The target is a bacterial oxidoreductase of the aldo/keto reductase family.

Target sequence: MLYKELGRTGEEIPALGLGTWGIGGFETPDYSRDEEMVELLKTAIKMGYTHIDTAEYYGGGHTEELIGKAIKDFRREDLFIVSKVWPTHLRRDDLLRSLENTLKRLDTDYVDLYLIHWPNPEIPLEETLSAMAEGVRQGLIRYIGVSNFDRRLLEEAISKSQEPIVCDQVKYNIEDRDPERDGLLEFCQKNGVTLVAYSPLRRTLLSEKTKRTLEEIAKNHGATIYQIMLAWLLAKPNVVAIPKAGRVEHLRENLKATEIKLSEEEMKLLDSLG

Starting minibinder sequence: SASEKIDLIFVIKAFKDWISRIVRDEEGEAKLSIIEEKVKVLNSMSLEEVREVFEYAKAVLMEEAKKALQ

All structures and rankings here come from computed predictions, and none reflects a measured affinity.

## Variant 1: D7P and D17E

With D7P and D17E together, the binder scores far below the starting design. Both positions lie in its first helix, where D7 hydrogen-bonds to target W86 and rests against T88, while D17 touches target W118 and hydrogen-bonds to Y198. The variant cannot be placed reliably on the target, so its new contacts are unknown and the pair does not reveal which substitution is responsible. The starting sequence remains the working design.

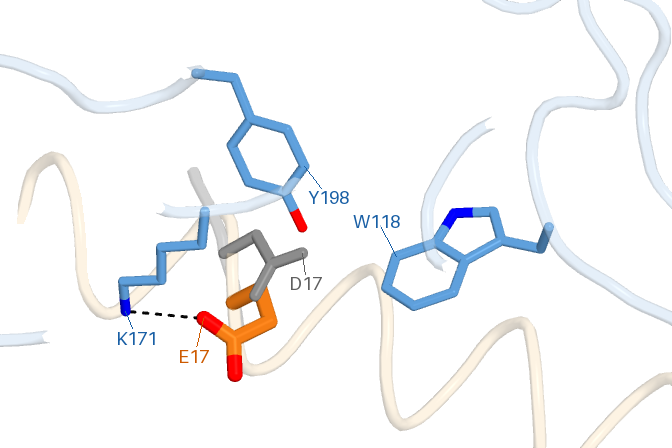
Binder substitution D17E, with the old side chain in gray, the new one in orange, and target W118, K171 and Y198 in blue. Here and below, any dashes link polar atoms that lie close in one sampled model; the text goes by what most predictions agree on, which may be fewer bonds.

## Variant 2: D17E

D17E alone ranks worse than the working design and is set aside. Glutamate keeps the negative charge of aspartate but carries it one methylene farther out. In this sequence, the extra reach may disturb the fit against target W118 and Y198, although there is no dependable model of the complex to confirm it.

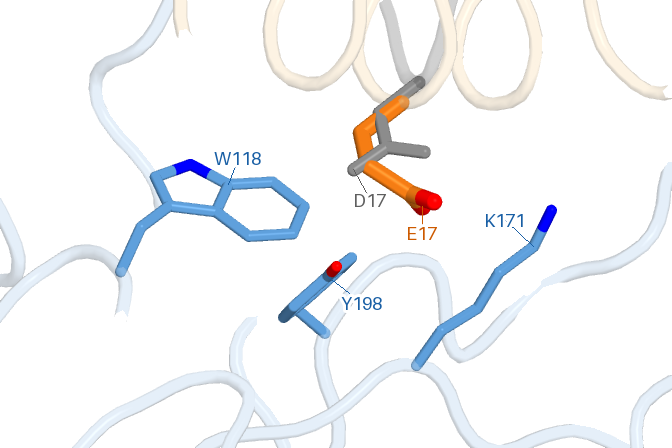
Binder D17E beside target W118, K171 and Y198.

## Variant 3: A14T

The substitution A14T greatly improves predicted binding. In the first helix, binder A14 offers only a methyl group to target W86. Threonine instead lies against target Y57 and forms a hydrogen bond to W118. Its methyl and hydroxyl groups probably suit this aromatic site by supplying both nonpolar surface and a polar partner with little added bulk.

Elsewhere, binder I6 gains contact with target E122, binder D17 loses contact with target W118, and binder K16 comes near the similarly charged target K171. A14T joins the working design.

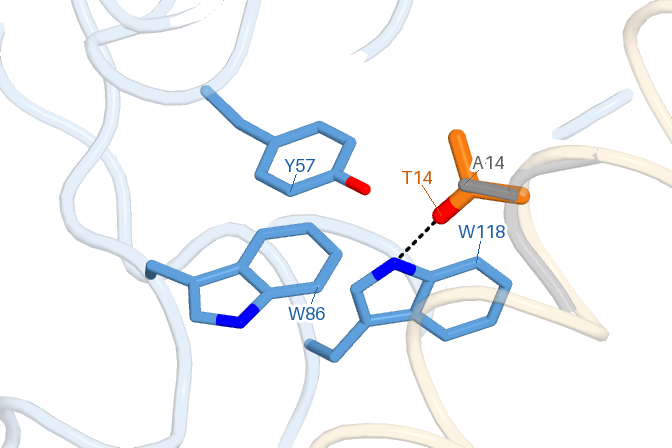
Binder A14T among target Y57, W86 and W118.

## Variant 4: F10L

F10L scores far below the working design. The ring of binder F10, in the first helix, spreads across target W86, P87, W118, P119 and N120, whereas leucine reaches only P87 and W118. Leucine is still hydrophobic, so the likely problem is shape: a smaller, branched side chain cannot cover the surface that a flat ring does. F10 stays.

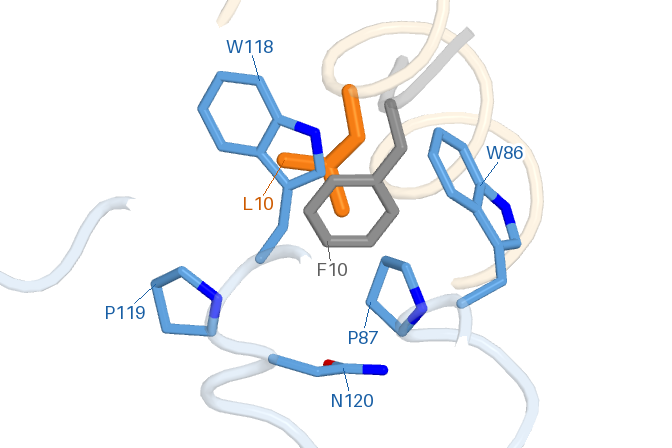
Binder F10L with target W86, P87, W118, P119 and N120.

## Variant 5: R24N

Predicted binding is essentially unchanged by R24N. Binder R24, in the loop after the first helix, lies against target R203, bringing positive charges close together. Asparagine removes that pairing and touches target T204 instead. Relief of repulsion may offset the lost packing, or this position may simply contribute little. The working design keeps R24.

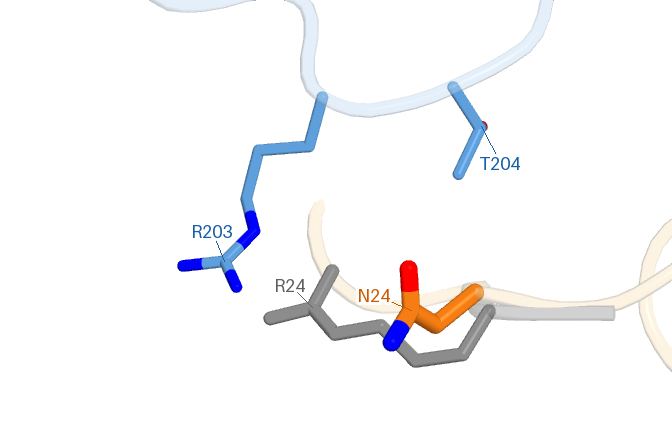
Binder R24N near target R203 and T204.

## Variant 6: R21I

The R21I variant ranks far worse and is not carried forward. Near the end of the first helix, binder R21 contacts target W21 and Y198 and hydrogen-bonds to S199. Arginine combines a long chain that can lie along aromatic rings with a tip that donates hydrogen bonds. Isoleucine has neither the reach nor the polar tip, which plausibly explains the drop, but its own contacts are unknown because the binding mode is uncertain.

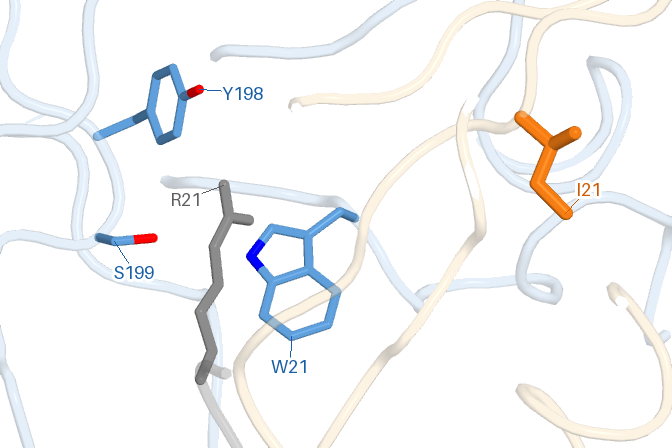
Binder R21I, laid onto the earlier design's pose, with target W21, Y198 and S199.

## Variant 7: T14F

T14F sharply reduces predicted binding. Phenylalanine keeps the contact with target Y57 and adds Y58 and W86, but the hydrogen bond to target W118 disappears. Binder W18, a helical turn away, also loses its contact with target Y57. The large ring may be crowding its neighbor, a reminder that touching more of the target need not mean fitting it better. T14 is retained.

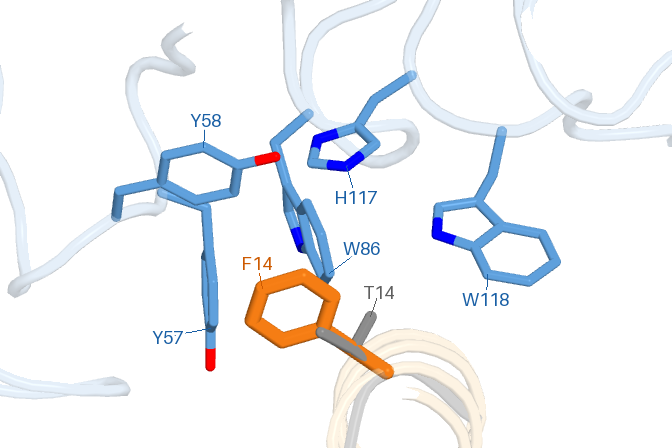
Binder T14F surrounded by target Y57, Y58, W86, H117 and W118.

## Variant 8: T14W

With T14W, the binder scores far below the working design, which stays as it is. No trustworthy arrangement of the complex emerges. The bulky indole is probably too large for the space where threonine fits against target Y57 and W118, in line with the phenylalanine result.

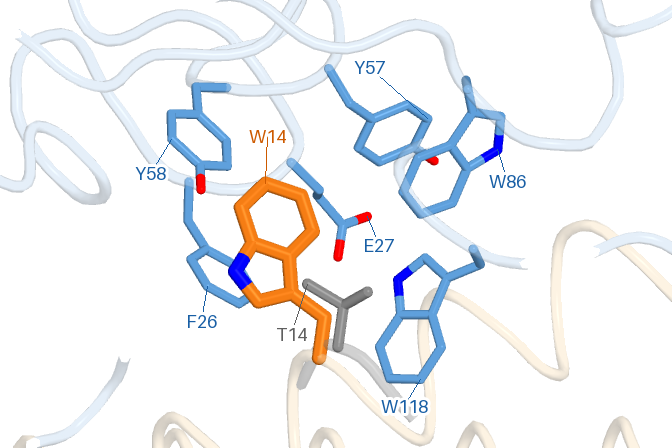
Binder T14W with target F26, E27, Y57, Y58, W86 and W118.

## Variant 9: T14N

T14N ranks worse, though by less than the aromatic substitutions. Asparagine touches target Y57 and W86 but, despite being polar, does not reproduce the hydrogen bond to W118. Binder I6 also loses contact with target E122, and binder K16 is no longer close to target K171. The position appears to favor both a compact side chain and a precisely placed polar group, so the working design keeps threonine.

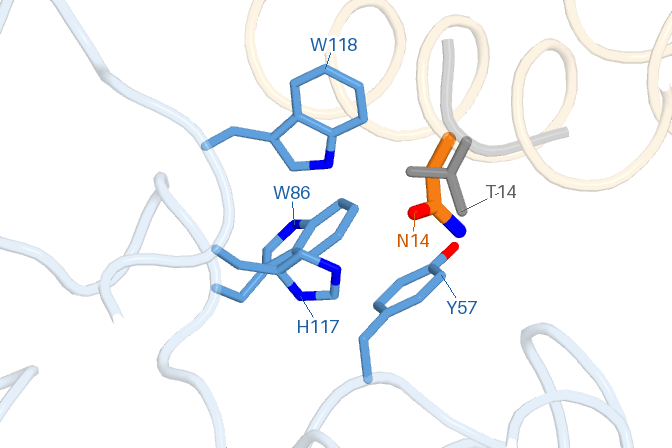
Binder T14N next to target Y57, W86, H117 and W118.

## Variant 10: F10Y and K58Y

Combining F10Y with K58Y greatly reduces predicted binding. The first substitution adds a hydroxyl to a ring already nestled against the target loops bearing W86 and W118. The second, in the binder's third helix, removes the charge that forms a salt bridge with target E27. Either could be costly, and with no reliable placement of the variant, their effects cannot be separated. Neither is kept.

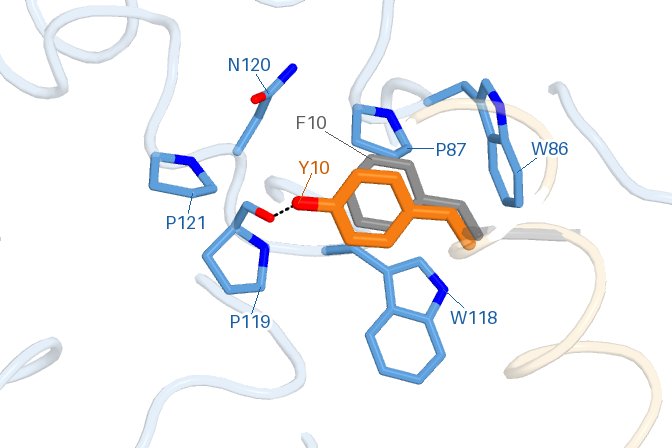
Binder F10Y with target W86, P87, W118, P119, N120 and P121.

## Variant 11: D17E and L69E

The pair D17E and L69E scores above the working design. Before the change, binder D17 has a salt bridge with target K171 and a hydrogen bond to Y198. E17 preserves the salt bridge and still touches Y198, but without the hydrogen bond. At the end of the third helix, binder L69 has no persistent target contact, while E69 forms a salt bridge with target R33. The contact between binder I6 and target E122 is lost.

The new charge pair is an appealing explanation, since D17E alone ranks worse in variant 2. That comparison lacks T14, however, so it does not settle which substitution helps here. Both enter the working design.

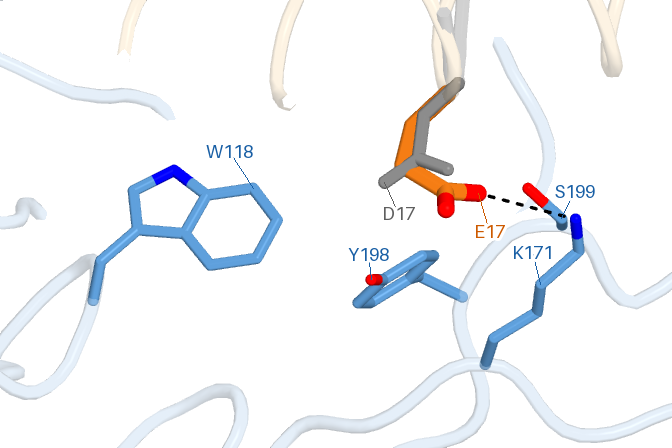
Binder D17E alongside target W118, K171, Y198 and S199.

## Variant 12: T14A and E29V

Together, T14A and E29V rank far worse, and both are discarded. In the working design, T14 engages target Y57 and W118, while E29, in the second helix, hydrogen-bonds to target T204 and touches L205. The variant sits differently on the target: A14 has no lasting contact, and V29 meets target W86. Removing hydrogen bonds at separate sites may leave the original orientation poorly anchored, although the share due to E29V is unknown.

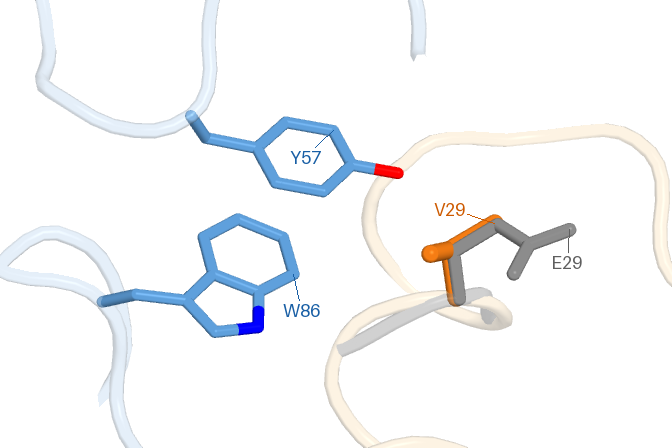
Binder E29V, with the old binder laid onto the new pose, near target Y57 and W86.

## Variant 13: D7P

Predicted binding falls steeply with D7P alone. Proline cannot reproduce the aspartate side chain's hydrogen bonding at target W86, and it lacks the backbone amide hydrogen that helps sustain a helix. Either effect could matter, but the modelled complex is too uncertain to distinguish them. The result suggests that proline also contributes to the drop in variant 1. D7 remains.

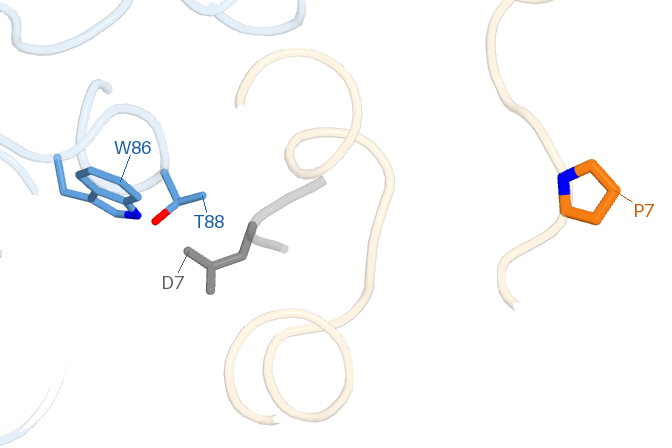
Binder D7P, superimposed on the earlier design's pose, with target W86 and T88.

## Variant 14: F54K

F54K ranks better than the working design and is adopted. Binder F54, in the third helix, makes no consistent contact with the target, whereas lysine forms a salt bridge with target E27. Binder K58 keeps its own bridge to that residue, and binder I6 regains contact with target E122. The gain probably comes from putting a complementary charge at a previously unused position.

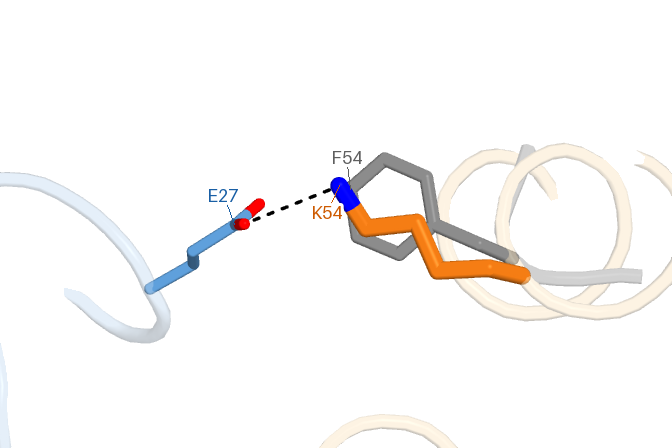
Binder F54K beside target E27.

## The final design and what the predictions favor

The best design overall is variant 14, which carries A14T, D17E, F54K and L69E. It scores far above the start, and its interface is predicted with confidence.

Final sequence: SASEKIDLIFVIKTFKEWISRIVRDEEGEAKLSIIEEKVKVLNSMSLEEVREVKEYAKAVLMEEAKKAEQ

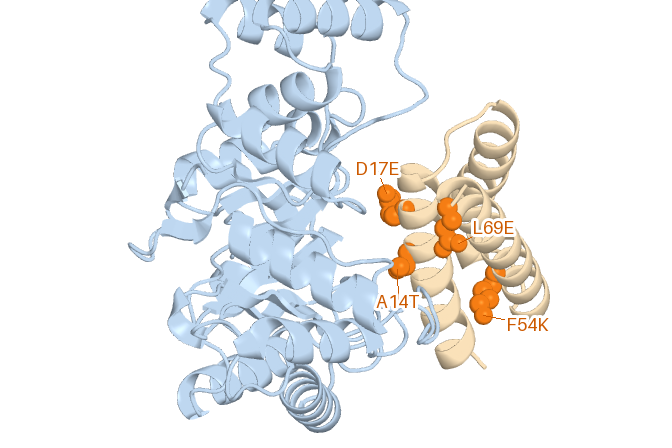
The whole final complex, with the target in pale blue, the binder in pale orange, and side chains that differ from the start as orange spheres.

The predictions favor a binder whose first helix fits closely against the target's aromatic-rich loops. Binder position 10 does best with phenylalanine spread over target W86 and W118, and position 14 with a compact threonine that hydrogen-bonds to target W118. Aspartate at 7 and the long, polar arginine at 21 supply hydrogen bonds on either side. An acidic residue at 17 pairs with target K171, though the better chain length is unresolved. Binder W18 lies among target W21, F26, Y57 and Y58, but no variant tests it.

Around this core, the higher-ranking designs place complementary charges on the third helix: lysines at 54 and 58 facing target E27, and glutamate at 69 facing target R33. Binder loop position 24 accepts either arginine or asparagine. The predictions argue against proline at 7, leucine at 10, asparagine or especially a bulky aromatic at 14, and a shorter, nonpolar side chain such as isoleucine at 21.